# Nanobody side chains against a Bacillales acetyltransferase

The target, a putative ribosomal protein N-acetyltransferase from Bacillales, offers a site made mostly of β-strands, where aromatic and aliphatic side chains lie among glycines and charged residues. A binder has to cover this uneven nonpolar surface while accommodating the polar groups around it.

Target sequence: MQKFAAGNGFEAGIWHRGQLAGVIGIHYIDRVNRKTSIGYWLGESFQGMGLMTKACKACIDYLLVEQGMNRVEIRCAVENQRSRAIPERLGFTNEGTIRDAEWLYDHFVDHVVYGMLAREWKKCE

Starting nanobody (VHH): EVQLLESGGGEVQPGGSLRLSCAASGFTFSGSAMHWYRQAPGKQREWVSTIWVSGNTYYAESVKGRFTISRDNAKNTLYLQMSSLRAEDTAVYYCARLTTGPIFHLVWGQGTLVTVKP

The predicted pose of the binder on its target:
């Protein structure tokens, strides 16, 4: 069983049986261009349970349907197949790769950009 | 540069107490949720406790009632007060923070060893 606990501002915990399974958050809300971005992290022991997909779906519903955003962006490290599976499962469009987008510990990582539009999301309902 | 430096570990008898500290720098400490994890020999790292920016605290069932997480935003320091320690609490304890930016990564300190002698 998973639960959300709203953090301060744009982050919320994903809870499973009293354990912190992961975090989901909103990176920014650009109300002028009606676009936003979400990010997430899921602990290794909680992979493969559908927890993050459900959390992402709820967050995207909130942003695209309730808050009137037009576009939600998700970035993933290119090599992180589990993170990438979530926007792919939810029907996001792969919009390209940003090379050397982040310095992580001791090396650069590339980011893949996934986008979802409100008209695409609402049609799938 | 983000740095998380744990201290306060050591040897203690069953039933004893220790207070762990984590000195943080390189990010806005007061705006970040902070976490404690631990890793016992031969086991995976497991979540112990979290304190949110709001001050709300959460604990793993195995430590509830015995451990208290707290923070001092003026000193950029996270604490874990451990009491009623048991042999199964023996582990390396890590301070952790999720990075900000377009992708979240969990960043760990170097850890401090707590040994509860049988």
């Amino acid at each position: 069983m998973q639960k959300f606990a709203a953090g301060n501002g744009f982050e919320a915990g994903i809870w499973h049986r009293g354990q912190l399974a992961g975090v989901i958050g909103i990176h920014y809300i650009d109300r002028v261009n009606r676009k936003t971005s979400i990010g997430y992290w899921l602990g290794e022991s909680f992979q493969g349970m559908g927890l993050m997909t459900k959390a992402c779906k709820a967050c995207i519903d909130y942003l695209l349907v309730e808050q009137g955003m037009n576009r939600v962006e998700i970035r993933c490290a290119v090599e992180n197949q589990r993170s990438r599976a979530i926007p792919e499962r939810l029907g996001f469009t792969n919009e390209g790769t940003i090379r050397d987008a982040e310095w992580l510990y001791d090396h650069f990582v590339d980011h893949v950009v996934y986008g979802m539009l409100a008209r695409e999301w609402k049609k799938c309902e | 540069e983000v740095q998380l430096l744990e201290s306060g570990g050591g040897e203690v008898q069953p039933g004893g107490s220790l207070r762990l500290s984590c000195a943080a720098s390189g990010f806005t400490f007061s705006g970040s949720a902070m976490h404690w994890y631990r890793q016992a020999p031969g086991k995976q790292r497991e979540w112990v406790s979290t304190i949110w920016v709001s001050g709300n605290t959460y604990y793993a069932e195995s430590v509830k009632g015995r451990f208290t997480i707290s923070r001092d935003n003026a000193k950029n320091t996270l604490y874990l007060q451990m009491s009623s320690l048991r042999a199964e609490d023996t582990a390396v304890y890590y301070c952790a923070r999720l990075t900000t930016g377009p992708i979240f990564h969990l960043v760990w300190g170097q850890g401090t060893l707590v040994t509860v002698k049988p």

Residues are numbered sequentially along each chain, not by an antibody scheme. All structures and outcomes here come from computation, and none from experiment.

In the starting binder, framework Trp47 and CDR2 Tyr58 lie against target Trp15, while CDR3 reaches from target Val23 and Trp41 to Arg75 and Glu102. Each variant adds mutations to the incumbent, the best binder so far.

## 1. Leu106→Met

Leu106→Met in CDR3 is expected to enhance affinity greatly, and this variant becomes the incumbent. Both side chains rest on target Trp41, but the methionine variant adds a backbone hydrogen bond to target Tyr105. An unbranched, flexible chain may fit the indole ring better and let the loop settle.

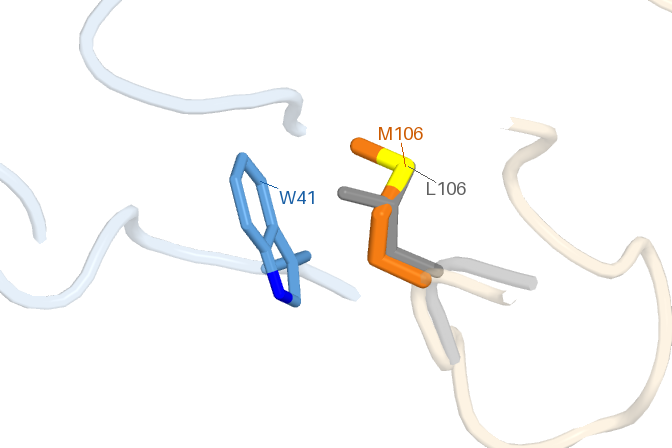
Leu106→Met beside target Trp41, with the old side chain gray, the new one orange and the target blue. Dashes in these pictures mark polar contacts in a single prediction; a bond that most other predictions lack is treated as absent in the text.

## 2. Phe104→Leu

With Phe104→Leu in CDR3, predicted affinity is about the same, so the incumbent stays. Leucine keeps the contacts with target His27, Gly39 and Tyr40 and loses the one with Gly25. The aromatic ring appears dispensable when another hydrophobic group replaces it.

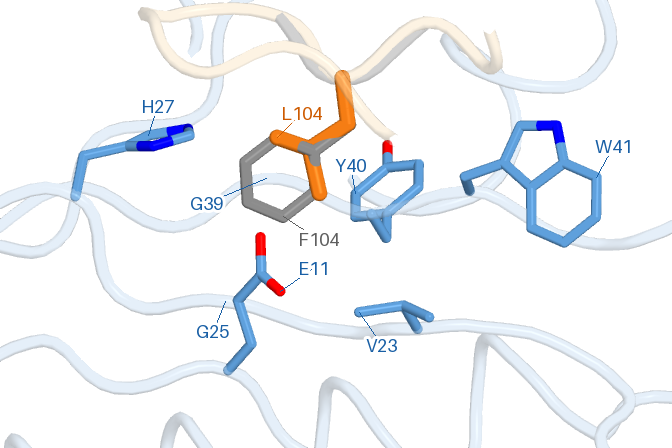
Phe104→Leu among target Gly25, His27, Gly39 and Tyr40.

## 3. Leu98→Phe

Leu98→Phe in CDR3 sends computed binding sharply down. Like leucine, the ring touches target Val23 and Trp41, and binder Phe104 now also reaches target Val23. These contacts do not explain the drop, though a larger, stiffer side chain may crowd the loop.

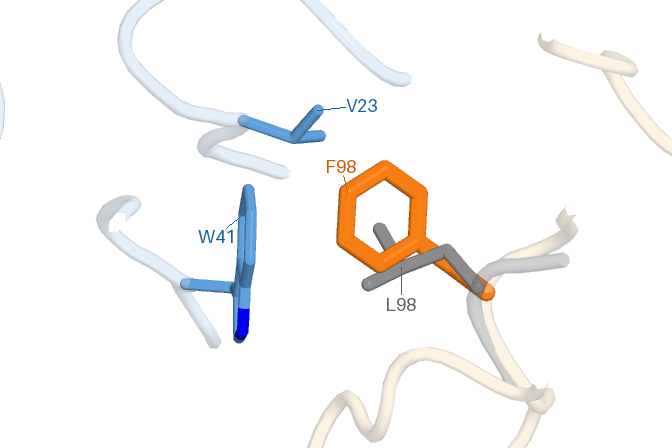
Leu98→Phe with target Val23 and Trp41.

## 4. Phe104→His

The Phe104→His variant ranks lower than the incumbent. Histidine retains target His27, Gly39 and Tyr40 and loses Gly25, just as leucine does without penalty. The likelier cost is therefore placing a polar imidazole where a hydrophobic group fits.

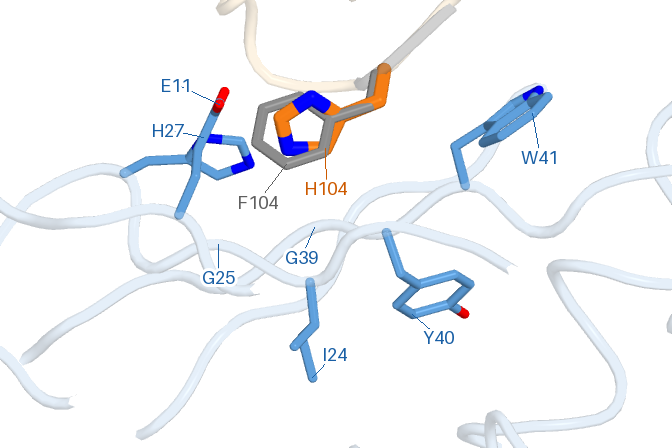
Phe104→His near target Gly25, His27, Gly39 and Tyr40.

## 5. Val107→Ile

Val107→Ile, at the end of CDR3, is predicted to be harmless but no improvement, and it is not kept. Valine only grazes target Tyr105, whereas the longer isoleucine packs against it. Extra nonpolar contact here seems to be worth little.

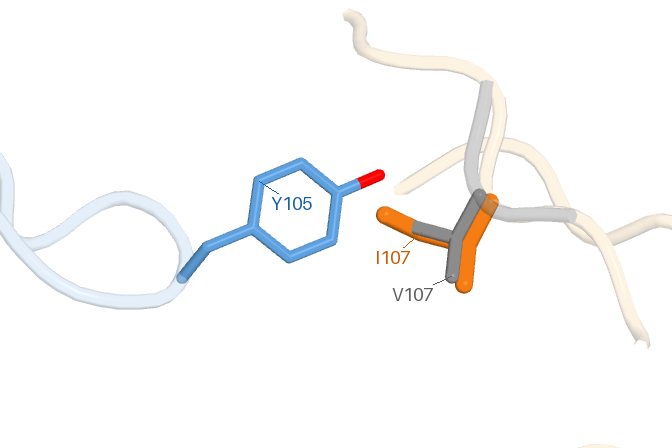
Val107→Ile next to target Tyr105.

## 6. Leu98→Val

Leu98→Val leaves computed binding essentially unchanged, and leucine stays. The shorter side chain holds target Val23 but no longer reaches Trp41. Meanwhile, binder Trp52 gains target Glu11 and binder Phe104 gains target Val23, which may compensate. This position accepts shrinking more readily than enlargement to phenylalanine.

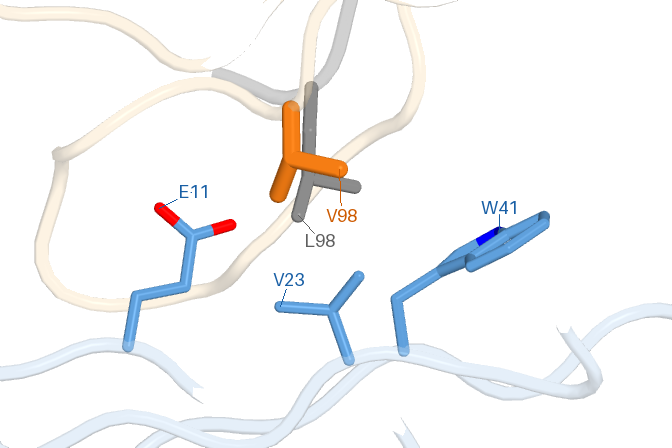
Leu98→Val with target Glu11, Val23 and Trp41.

## 7. Phe104→Met

After Phe104→Met, predicted affinity is higher, and the mutation joins Met106 in the incumbent. Methionine contacts target His27, Gly39 and Tyr40 and gives up Gly25. Leucine and histidine have those same partners, so contacts alone cannot explain the gain. A chain that is both nonpolar and flexible plausibly follows the strand surface more closely.

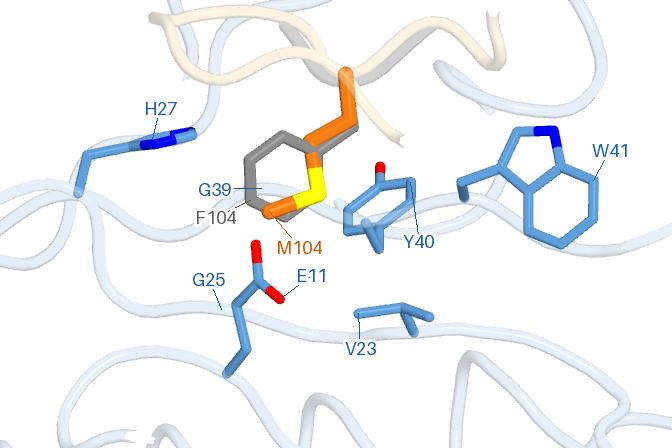
Phe104→Met among target Gly25, His27, Gly39 and Tyr40.

## 8. Thr50→Leu and Met106→Ile

Together, Thr50→Leu in CDR2 and Met106→Ile are expected to reduce affinity greatly. Binder residue 50 still only brushes target Leu20, and Ile106 remains on target Trp41. Binder Met104 picks up target Val23, while binder Trp52 loses target Gly13. A β-branched residue may sit poorly on the indole, but the two mutations' effects cannot be separated.

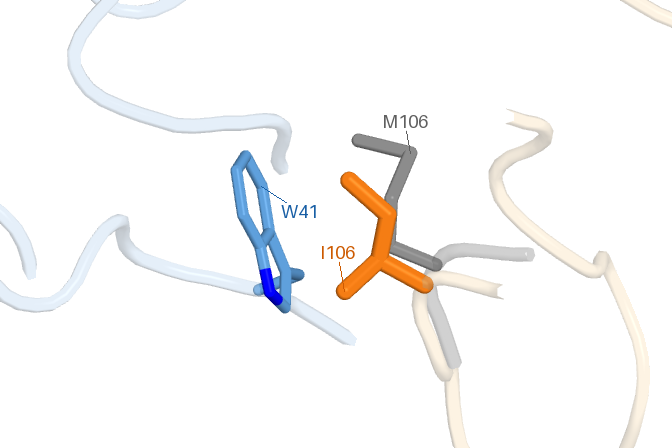
Met106→Ile beside target Trp41.

## 9. Trp52→Phe and Met106→Leu

When Trp52→Phe in CDR2 is paired with Met106→Leu, computed binding goes down. The smaller ring trades target Gly7 and Gly13 for Glu11 and Val23. Leu106 keeps target Trp41, and binder Pro102 gains target His111. Undoing the earlier methionine substitution is a plausible cause, although this pair alone cannot establish that.

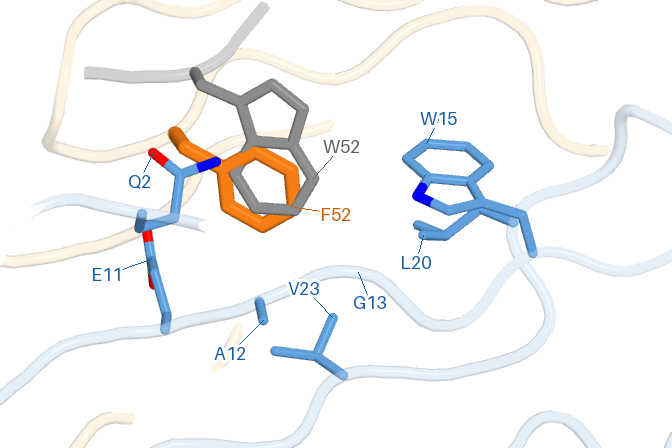
Trp52→Phe with target Glu11, Gly13, Trp15 and Val23.

## 10. Ser54→Gln

Ser54→Gln in CDR2 ranks about level with the incumbent and is not adopted. Neither residue makes a lasting contact with the target, so the exchange probably leaves a polar side chain facing solvent.

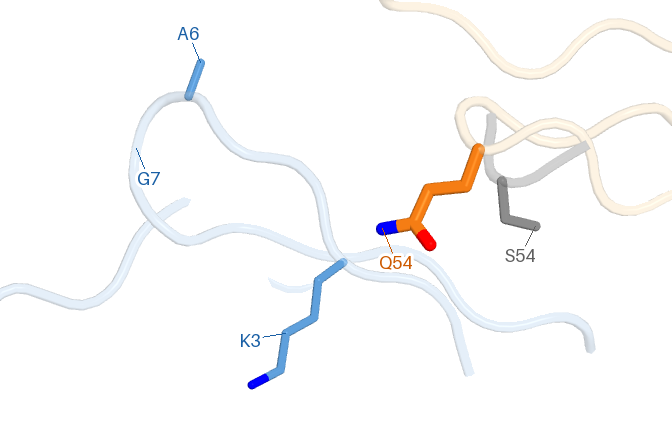
Ser54→Gln with target Lys3, Ala6 and Gly7.

## 11. Ile103→Val

Ile103→Val in CDR3 makes little difference to predicted affinity, and isoleucine is retained. Valine preserves packing with target Arg75, Cys76 and His111 but loses Ala77, while binder Met104 gains target Glu11. The smaller branched side chain apparently fills enough of this patch.

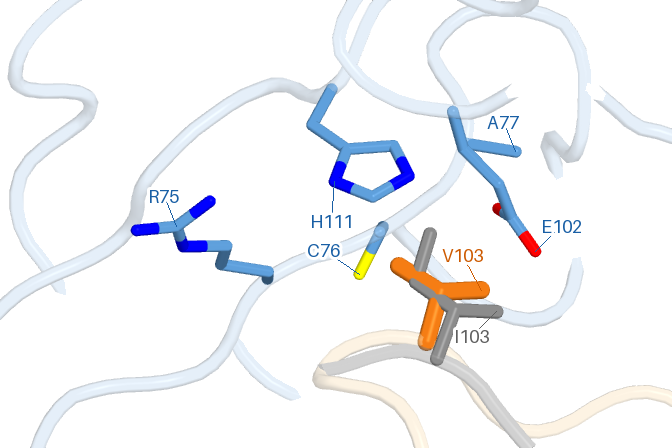
Ile103→Val among target Arg75, Cys76, Ala77 and His111.

## 12. Met106→Leu

On its own, the reversion Met106→Leu is predicted to be very harmful. Leucine still touches target Trp41, and binder Trp52 gains target Val23, so the loss presumably reflects quality of fit. The reversion is sufficient to account for the decline in variant 9, where Phe52 may even soften it.

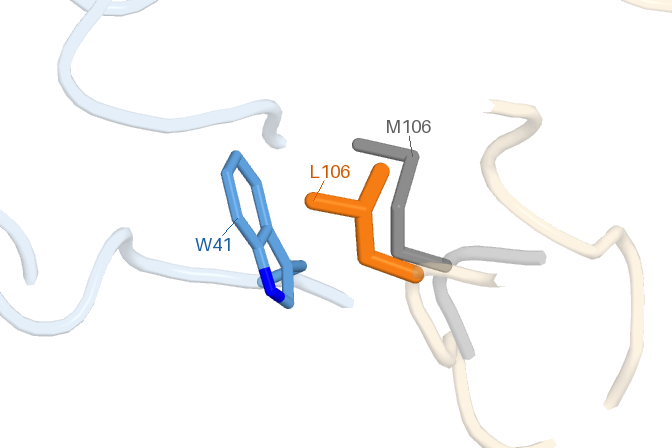
Met106→Leu against target Trp41.

## 13. Tyr58→Phe and Met106→Val

The variant combining Tyr58→Phe in CDR2 with Met106→Val ranks far lower. The ring at 58 stays on target Trp15 without its hydroxyl, and Val106 still meets target Trp41. Binder Pro102 and Met104 gain target His111 and Val23, respectively. Other results at 106 cast suspicion on the short, branched valine, but neither mutation is tested alone.

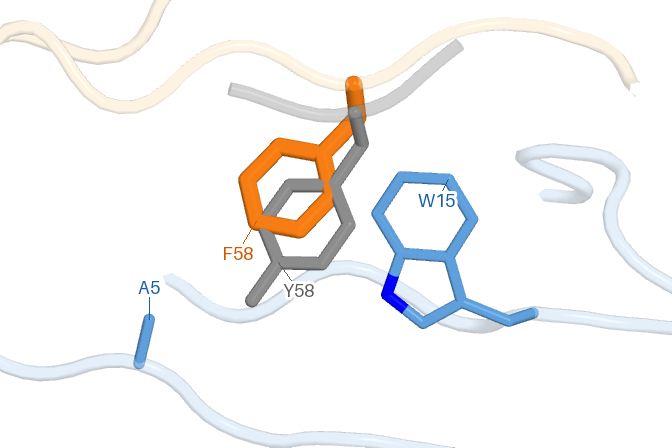
Tyr58→Phe with target Ala5 and Trp15.

## 14. Leu98→Trp and Ile103→Ala

With Leu98→Trp and Ile103→Ala, predicted affinity is much lower. Tryptophan keeps target Val23 and leaves Trp41, instead packing against and hydrogen bonding to target Glu11. Alanine holds target Cys76 and His111 but loses Arg75 and Ala77. Excess bulk at 98, lost packing at 103, or both could outweigh the new hydrogen bond.

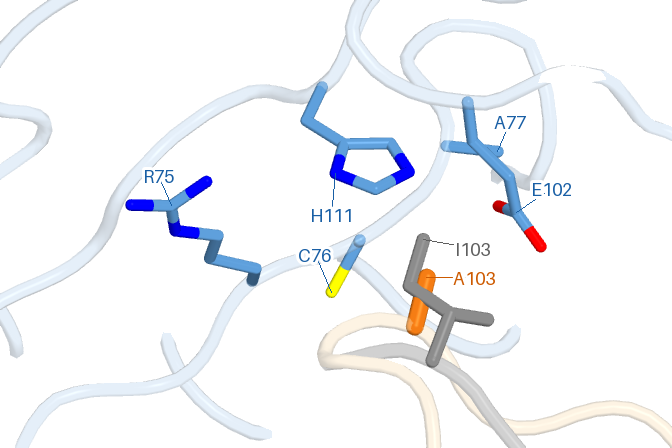
Ile103→Ala among target Arg75, Cys76, Ala77 and His111.

## 15. Met106→Thr

Met106→Thr takes computed binding steeply down. Methionine lies on target Trp41, but the threonine variant cannot be placed reliably, so its contacts are unknown. A short, polar, β-branched side chain is probably a poor cover for the indole.

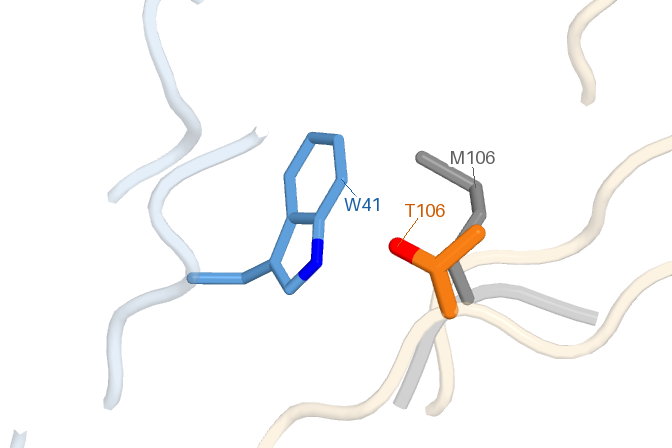
Met106→Thr with target Trp41.

## 16. Thr100→Ser and His105→Arg

The CDR3 pair Thr100→Ser and His105→Arg is predicted to be helpful, and both enter the incumbent. Serine lightly touches target His27, where threonine has no stable contact. Arginine replaces histidine's hydrogen bond to target Glu102 with a salt bridge and keeps the packing against target Leu104. Charge pairing is an attractive explanation, but the gain belongs to the two mutations jointly.

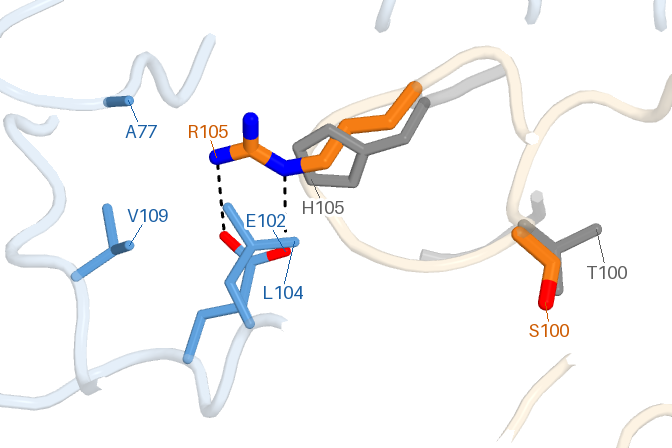
His105→Arg and Thr100→Ser with target Ala77, Glu102, Leu104 and Val109.

## 17. Ala33→Ser and Ile103→Val

Ala33→Ser in CDR1 with Ile103→Val is expected to leave affinity about where it is, and neither is kept. Binder residue 33 only skims target Glu11 before and after. Val103 again loses target Ala77 while keeping Arg75, Cys76 and His111, and binder Trp52 and Met104 both gain target Val23. The added hydroxyl seems to find no useful partner.

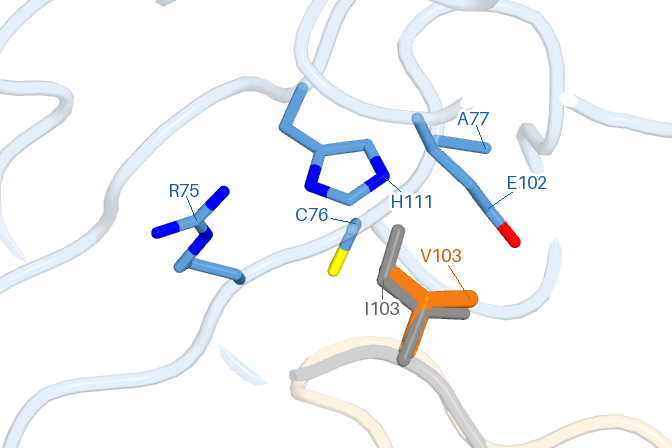
Ile103→Val near target Arg75, Cys76, Ala77 and His111.

## The final design and what the target favors

The best design is variant 16, which carries Thr100→Ser, Phe104→Met, His105→Arg and Leu106→Met. It ranks far higher than the starting nanobody, and its interface is modelled with confidence.

Final sequence: EVQLLESGGGEVQPGGSLRLSCAASGFTFSGSAMHWYRQAPGKQREWVSTIWVSGNTYYAESVKGRFTISRDNAKNTLYLQMSSLRAEDTAVYYCARLTSGPIMRMVWGQGTLVTVKP

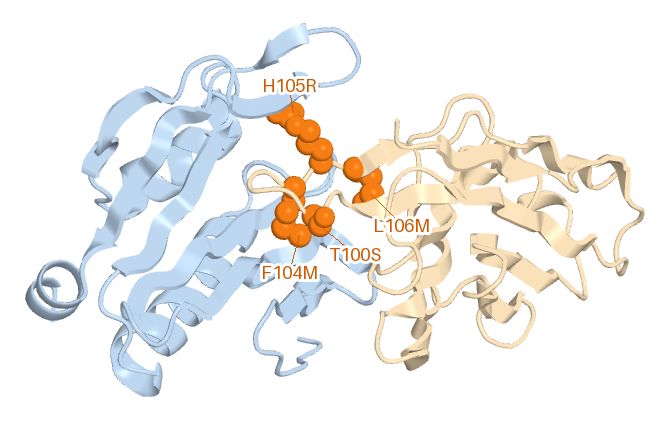
The final complex, with the target pale blue, the binder pale orange and side chains that differ from the start as orange spheres.

The predictions favor an interface led by flexible hydrophobic side chains in CDR3. The clearest preference is for binder Met106 on target Trp41, followed by binder Met104 across target His27, Gly39 and Tyr40. Binder Arg105, paired with target Glu102, is favored in combination with Ser100.

Moderate aliphatic residues suffice nearby: leucine or valine at binder position 98, and isoleucine or valine at 103. The modelled interface also retains the backbone hydrogen bond from binder Pro102 to target His27, and aromatic packing by binder Trp47, Trp52 and Tyr58 around target Gly13 and Trp15.

The predictions argue against branched replacements at binder position 106, bulky aromatics at 98 and polar histidine at 104. The changes tried at 33, 54 and 107 offer little, and simply touching more of the target does not reliably raise predicted affinity.